Scientist: The target is a polymerase beta nucleotidyltransferase domain-containing protein from Campylobacterales: MSESTIIDTLKQIKERYHLPELYLFGSYAKHTNHAKSDIDVAVKLEKTDAFLLIRVMQEIQERLNVKVDLVQLRDRMNPYLKKTILEEGIRV

The starting antibody Fv is: VH: QVQLVQSGAEVKKPGASVKVSCKAFGYGVNLRRIHWVRQAPGQGLEWVGWILPITGETNYAQKFQGRVTMTRDTSISTAYMELSRLRSDDTAVYYCARYTASPSEGQIRAYWGQGTMVTVSS VL: DIQMTQSPSSVSASVGDRVTIACRASQSIGAFLNWYQQRPGKAPQLLIYAASSLVSGVPSRFSGSGSGTDFTLTINSLQPEDFATYYCQQMDGYPRTFGGGTKLEIK

This is the structural model for those sequences.
């Protein structure tokens, strides 16, 4: 799966769900014996919505056929993680 | 299993330019910033800047602005750092480095290239 | 630029000793501090991030503490492989800046 396919898919999902901000961050690796990949995605919502988060995560996993960890950017989140996402991530 | 392999040592005269390469191995390597850090002989570490290969976006330390250019070729997973108008105090080992974060695994990892010695002498 | 000051610049110690290395930032950096180990002729390796979090695979004899401006790296029961140079690095802002290093030598 190409890196451009990941970015384009995330852009489509950001638009579909009207997400204010969406970031690709963290590690991406293929597990050689399972073809398994971890993609870390962070999303800013106008309001915390657990059902929306689950729906977005499920669609990313279905479209990309990879394991995805989705976290919400919150004011009260771990500040090191938040800084890492904003500074080392890719804003989609 | 991300590995970074850099180009070989260079000897340059003052006023010349040098271009160091950093080839990344693994999956998704163009989605992660490549940082450049240098170390003069017997001295500490100095951050030069980064490039994000998928977009070509760069961030340079002010000290190097105007003299450093970072580029990439995503088809061969290679980042480049070019430093122009070299002076003797640019003599250093130049490292590329990549950081990854995995909040779900609670880990941060760093991968460094082996370093490229650049010697600037008259 | 955020200045990072390390002390001491060098320390001599024996296998089995406990060593503490200090790092001070010129302004508060929260917990946005990394510690690196560099063996002679090798690239630096990340030991600790976020001031106190050990990278996976780093021995538990390494620990980090501090926040704000004052940070420490502690190595309990030194092993022969621990004789290296140690650097702190702030991750709060750009440019990223490093301490001057602490060389740990065998006594």
């Amino acid at each position: 799966m190409s890196e451009s396919t990941i970015i384009d898919t995330l852009k489509q999902i950001k638009e579909r769900y009207h997400l204010p901000e969406l970031y690709l961050f963290g590690s991406y690796a293929k597990h050689t014996n399972h073809a398994k990949s971890d993609i870390d995605v962070a999303v800013k919502l106008e309001k915390t919505d657990a059902f929306l988060l689950i729906r977005v995560m499920q669609e990313i996993q279905e479209r990309l056929n990879v394991k995805v960890d989705l976290v919400q950017l919150r004011d009260r989140m771990n500040p090191y993680l938040k800084k890492t996402i904003l500074e080392e991530g890719i804003r989609v | 299993q991300v590995q970074l392999v850099q180009s070989g040592a260079e000897v340059k005269k003052p006023g010349a330019s040098v271009k160091v390469s950093c080839k990344a191995f693994g999956y998704g390597v163009n989605l992660r910033r490549i940082h450049w850090v240098r170390q003069a002989p017997g001295q500490g570490l100095e951050w030069v800047g980064w490039i994000l290969p998928i977009t070509g976006e760069t961030n340079y330390a002010q000290k190097f602005q105007g003299r450093v250019t970072m580029t990439r070729d995503t088809s061969i997973s290679t980042a480049y750092m070019e430093l122009s108008r070299l002076r003797s105090d640019d003599t250093a080992v130049y490292y590329c480095a990549r950081y990854t974060a995995s909040p779900s695994e609670g880990q941060i990892r760093a991968y460094w290239g082996q370093g490229t010695m650049v010697t600037v002498s008259s | 630029d955020i200045q990072m000051t390390q002390s001491p610049s060098s320390v001599s110690a024996s296998v089995g000793d406990r060593v503490t290395i200090a790092c001070r930032a010129s302004q508060s950096i929260g917990a946005f501090l990394n510690w690196y180990q560099q063996r002679p002729g090798k690239a630096p390796q990340l030991l600790i991030y976020a001031a106190s979090s050990l990278v996976s695979g780093v021995p538990s004899r390494f620990s980090g503490s501090g926040s704000g401006t004052d940070f420490t790296l502690t190595i309990n029961s030194l092993q022969p492989e621990d004789f290296a140079t140690y650097y702190c690095q702030q991750m709060d802002g750009y440019p990223r800046t490093f301490g001057g290093g602490t060389k740990l030598e065998i006594k």

Where do they meet?

Colleague: The structures and effects on binding described here are all computed, not measured. Numbering is sequential along each chain, with antibody residues marked HC (heavy) or LC (light) and target residues unprefixed. HC CDR1 reaches E3, the loop around S27 and the stretch from E87 to I90. HC CDR3 extends toward F25, D40 and L81, while the LC lies along the helix carrying Y80, K83 and E87.

Scientist: The first mutant has Y to Q at HC position 27 and F to D at LC position 32. What happens?

Colleague: The tyrosine rests on Y28 and K30, the phenylalanine on P79, Y80 and K83. The mutant ranks about the same, so the start remains the running best. Glutamine touches A29 and hydrogen-bonds to the K30 backbone, while aspartate keeps only K83. Gains and losses may cancel.

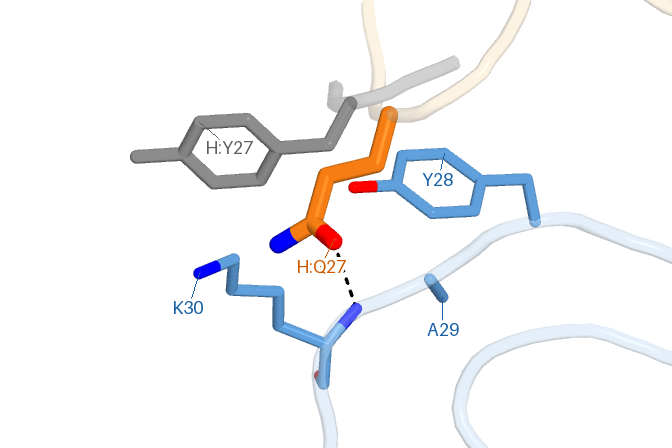
Y to Q at HC position 27 beside Y28, A29 and K30, with the old side chain gray, the new orange and target residues blue. Only one of the repeated predictions is pictured each time, with dashes for its possible hydrogen bonds; the description keeps to bonds found in a majority of the models.

Scientist: And R to H at HC position 32?

Colleague: Arginine touches G26 and hydrogen-bonds to its backbone. Histidine ranks better and is kept. It bonds to the S27 backbone and lies against S27 and Y28, so a compact ring may fit this loop more closely.

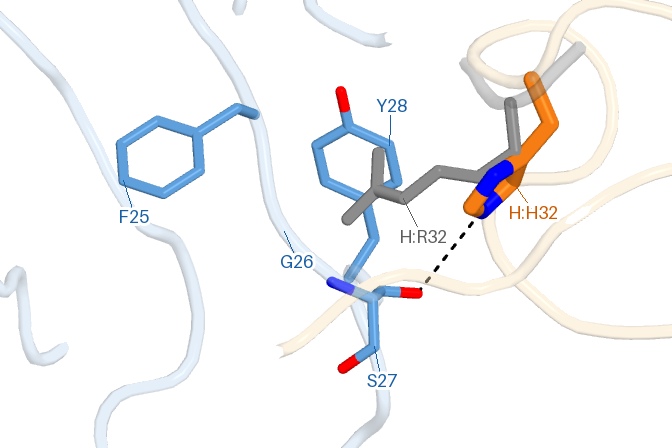
R to H at HC position 32, with G26, S27 and Y28.

Scientist: What about A to F at HC position 101 with P to L at HC position 103?

Colleague: Alanine shares a backbone hydrogen bond with S27, and proline now only grazes L81. The pair ranks better, becoming the running best. Phenylalanine adds packing against L81 and T84; leucine meets F25, D40, D69 and L81, its backbone bonding to D40. Filling space probably helps, though neither swap can be credited alone.

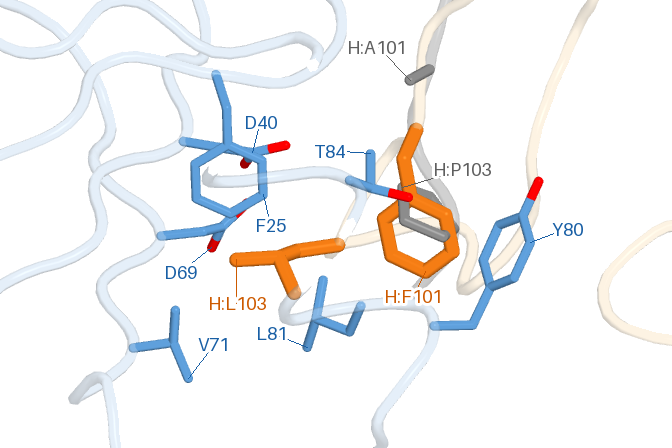
A to F at HC position 101 and P to L at HC position 103, among F25, D40, L81 and T84.

Scientist: Y to F at LC position 94?

Colleague: Tyrosine hardly reaches E87 and E88. This swap ranks better and carries forward. Phenylalanine settles against E87, perhaps because losing the hydroxyl lets the ring approach.

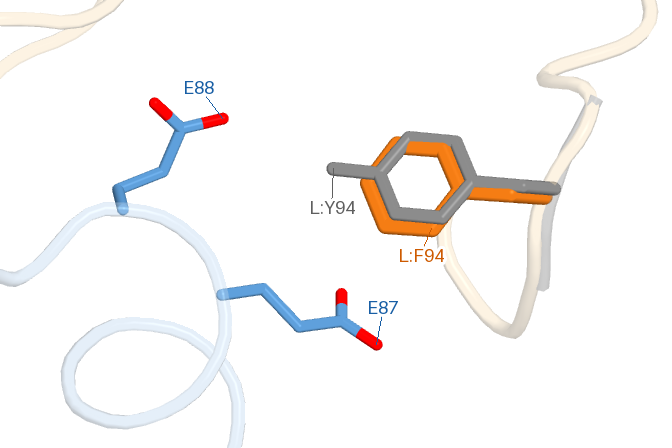
Y to F at LC position 94, near E87 and E88.

Scientist: How does S to N at HC position 102 fare?

Colleague: Serine brushes G26, S27 and D40. The mutant ranks level, so serine stays. Asparagine hydrogen-bonds to S27, possibly just replacing a bond to water.

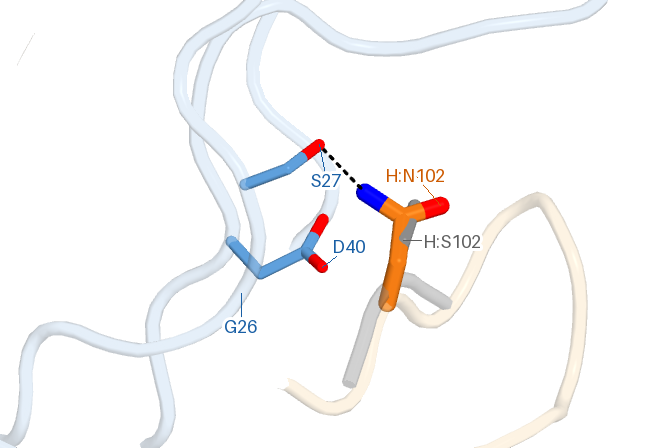
S to N at HC position 102, with G26, S27 and D40.

Scientist: And R to Y at HC position 33 plus A to I at LC position 50?

Colleague: Arginine lies on E88 and hydrogen-bonds to the backbones of E87, E88 and G89; alanine touches Y80. This ranks far worse and is dropped. Tyrosine contacts E88 and G89 but keeps only the G89 bond, while isoleucine still meets Y80. The lost bonds are a plausible cause, although this pair alone cannot show that.

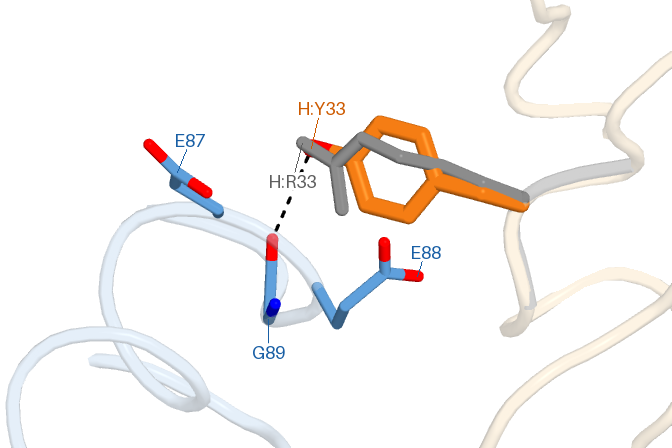
R to Y at HC position 33, beside E87, E88 and G89.

Scientist: Y to H at LC position 49?

Colleague: This framework tyrosine leans on Y80. The ranking barely moves, and tyrosine stays. Histidine also meets Y80, so either ring seems adequate.

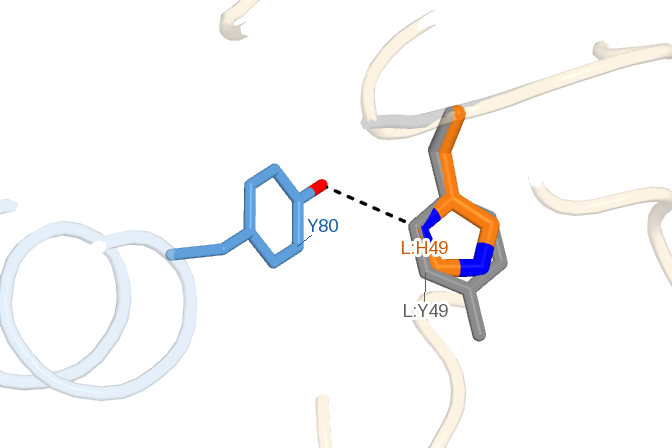
Y to H at LC position 49, next to Y80.

Scientist: What does L to T at HC position 103 do?

Colleague: Leucine contacts F25, D40, D69, V71 and L81. Threonine ranks similarly and is not adopted. It packs against only F25 and D40 but hydrogen-bonds to both aspartates, which may compensate in this partly polar pocket.

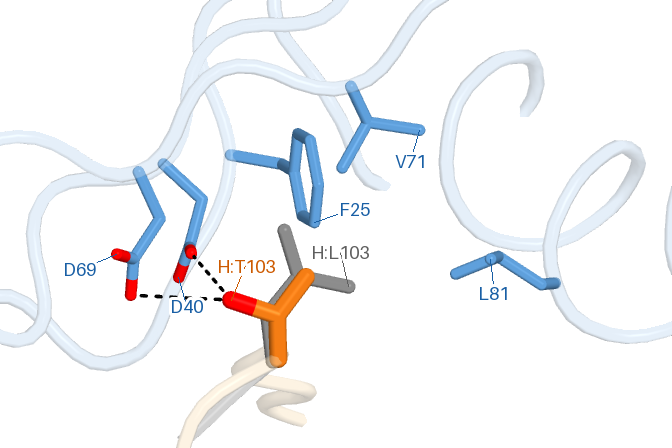
L to T at HC position 103, among F25, D40, D69, V71 and L81.

Scientist: And A to I at LC position 50 alone?

Colleague: Alanine sits against Y80. The mutant ranks about even, leaving the running best unchanged. Isoleucine keeps that contact and appears tolerated, which points to the HC R33 swap as the cause of the earlier large drop.

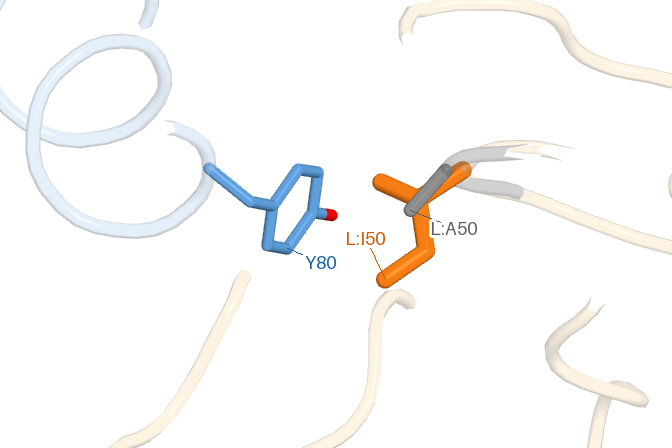
A to I at LC position 50, beside Y80.

Scientist: How about G to F at HC position 28 with F to Y at LC position 94?

Colleague: Glycine scarcely meets E3 and Y28, while LC F94 rests on E87. Together the swaps rank about the same, and neither is kept. The new phenylalanine covers M1, E3, I6 and Y28, but tyrosine loosens the E87 contact. Since tyrosine ranked worse there before, it may mask a gain.

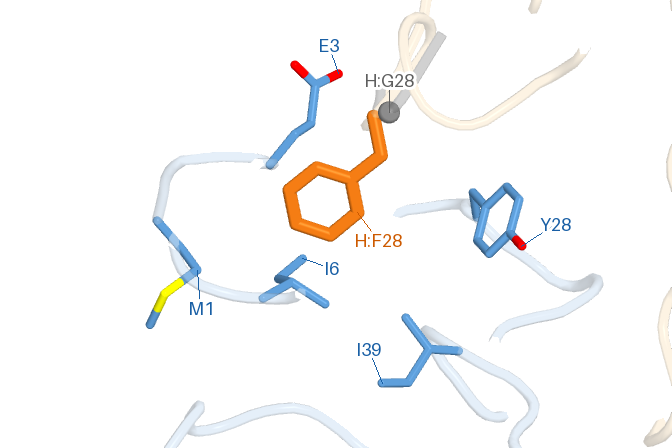
G to F at HC position 28, with M1, E3, I6 and Y28.

Scientist: F to D at LC position 32 with R to H at LC position 96?

Colleague: Phenylalanine covers P79, Y80 and K83, and arginine forms a salt bridge with E87. The mutant ranks far worse and is set aside. Both replacements make only glancing contact. The aspartate appeared in the first mutant without a net loss, which casts suspicion on the missing salt bridge, but the backgrounds differ.

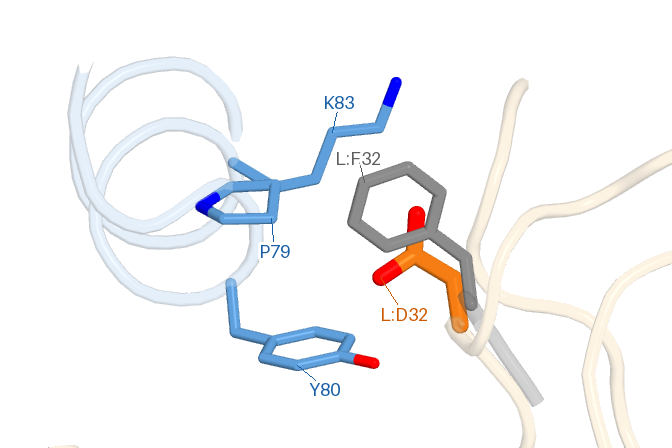
F to D at LC position 32, near P79, Y80 and K83.

Scientist: What about L to Y at HC position 52?

Colleague: Leucine sits on I90. Tyrosine ranks far worse, so leucine remains. Although the ring touches E88, G89 and I90 and bonds to the G89 backbone, HC R33 loses its bonds to E88 and G89. The bulkier residue probably displaces a more valuable neighbor.

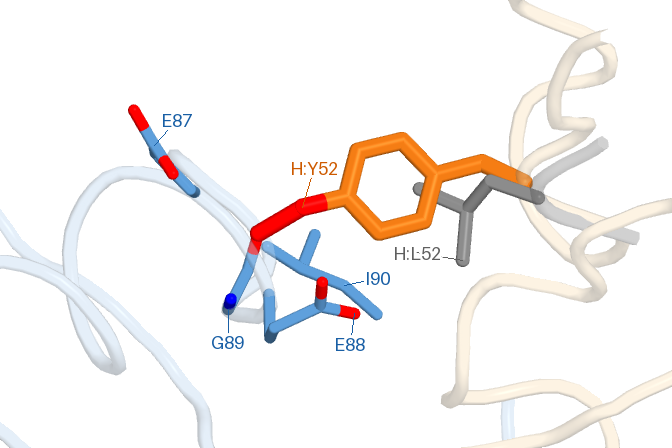
L to Y at HC position 52, beside E88, G89 and I90.

Scientist: And G to Y at HC position 28 with N to R at HC position 30?

Colleague: Glycine skims E3 and Y28; asparagine packs against E3 and hydrogen-bonds to it. The pair ranks level and is not retained. Tyrosine meets E3, I6, Y28 and the M1 backbone, and arginine forms a salt bridge with E3. HC Y27 loses contact with Y28, perhaps offsetting those additions.

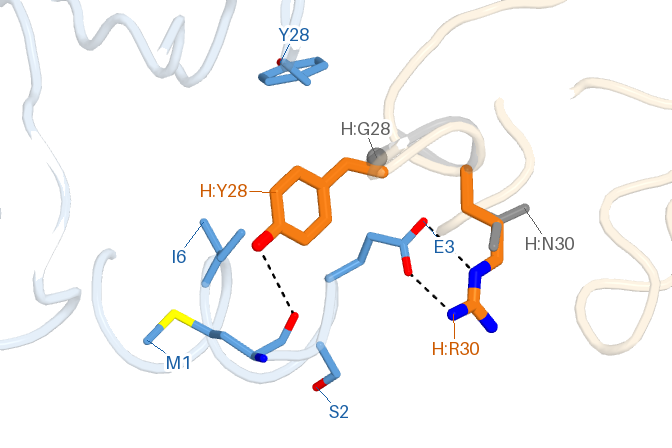
G to Y at HC position 28 and N to R at HC position 30, with M1, E3, I6 and Y28.

Scientist: V to S at HC position 29 plus I to F at HC position 108?

Colleague: Valine's backbone bonds to E3, and isoleucine touches Y80. This mutant ranks better and becomes the running best. Serine preserves the backbone bond, and phenylalanine spans Y80 and T84. Elsewhere, HC Y99 meets E88 and HC H32 regains a bond to S27. Broader coverage of the helix may help, but the swaps are not separated.

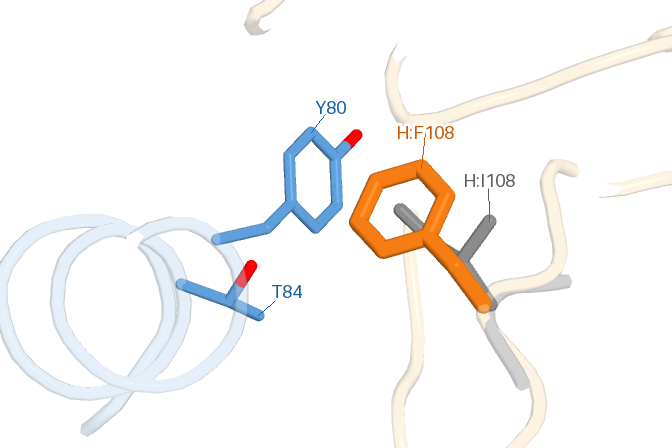
I to F at HC position 108, alongside Y80 and T84.

Scientist: What follows from N to R at HC position 30 with F to W at LC position 32?

Colleague: Asparagine bonds to E3, and phenylalanine lies over P79, Y80 and K83. The combination ranks worse and is discarded. Arginine pairs with E3 and tryptophan keeps the ring's three partners, but LC N34 loses its bond to Y80, and HC E105 nears the like-charged D38. Either shift could contribute.

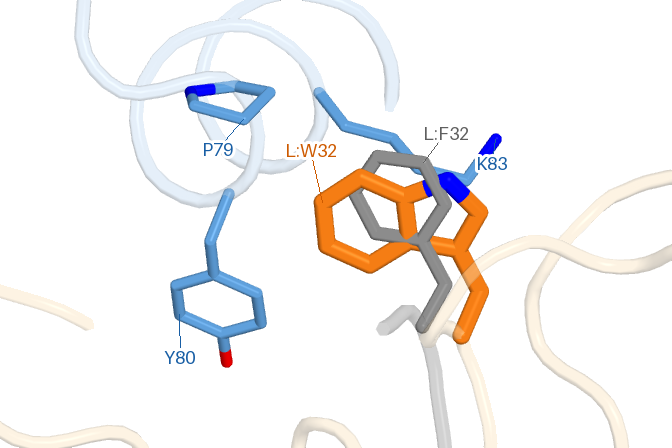
F to W at LC position 32, with P79, Y80 and K83.

Scientist: And F to P at LC position 32?

Colleague: Phenylalanine again has those three partners. Proline ranks worse, so the ring stays. Only the Y80 contact survives, suggesting proline covers too little of the helix.

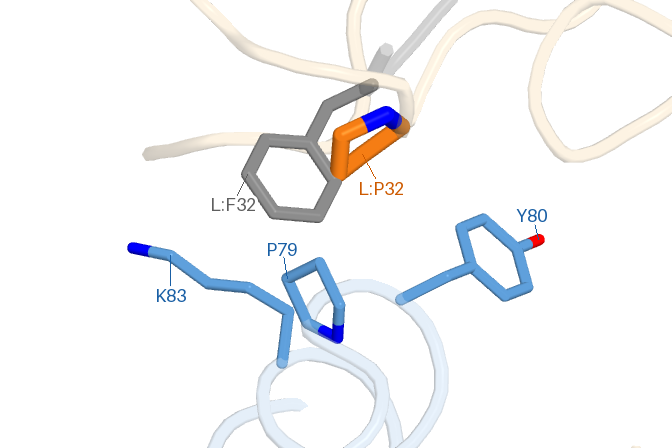
F to P at LC position 32, beside P79, Y80 and K83.

Scientist: E to L at HC position 105?

Colleague: Glutamate just brushes H31. The rank is essentially unchanged, and glutamate stays. Leucine finds no lasting target contact, so this position seems peripheral.

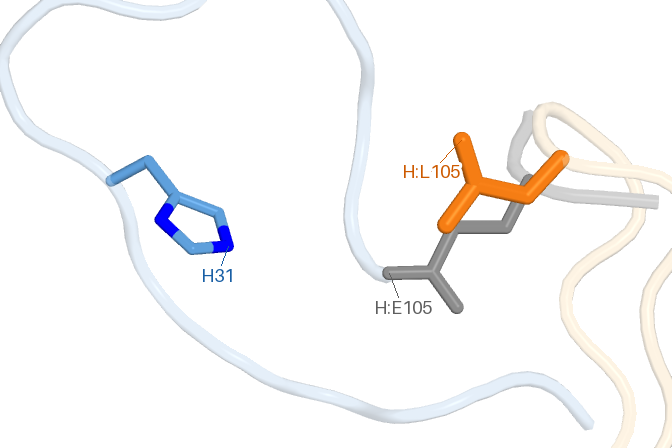
E to L at HC position 105, near H31.

Scientist: Which design ranks best overall?

Colleague: The one carrying HC S29, HC H32, HC F101, HC L103, HC F108 and LC F94. It ranks far better than the start, and its interface is predicted with confidence: VH: QVQLVQSGAEVKKPGASVKVSCKAFGYGSNLHRIHWVRQAPGQGLEWVGWILPITGETNYAQKFQGRVTMTRDTSISTAYMELSRLRSDDTAVYYCARYTFSLSEGQFRAYWGQGTMVTVSS VL: DIQMTQSPSSVSASVGDRVTIACRASQSIGAFLNWYQQRPGKAPQLLIYAASSLVSGVPSRFSGSGSGTDFTLTINSLQPEDFATYYCQQMDGFPRTFGGGTKLEIK

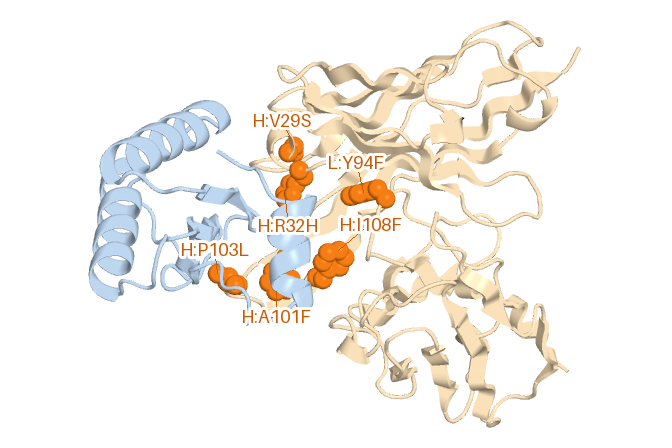
The final complex, with the target pale blue, the binder pale orange and side chains that differ from the start as orange spheres.

Scientist: So what does this target want from a binder?

Colleague: The predictions favor two arginines: HC R33 bonding to the backbone from E87 to G89 and, less certainly, LC R96 pairing with E87. Along the helix from P79 to E87, they favor phenylalanines at LC positions 32 and 94 and, on evidence from paired swaps, HC positions 101 and 108. Histidine suits HC position 32 beside S27 and Y28, while HC position 103 accepts leucine or threonine near F25 and D40.

They disfavor tyrosine at HC position 33, crowding that arginine with tyrosine at HC position 52, and proline at LC position 32. Extra contacts around E3 bring no clear predicted benefit in the combinations tried, and added bulk seems most useful where it leaves the arginines' bonds intact.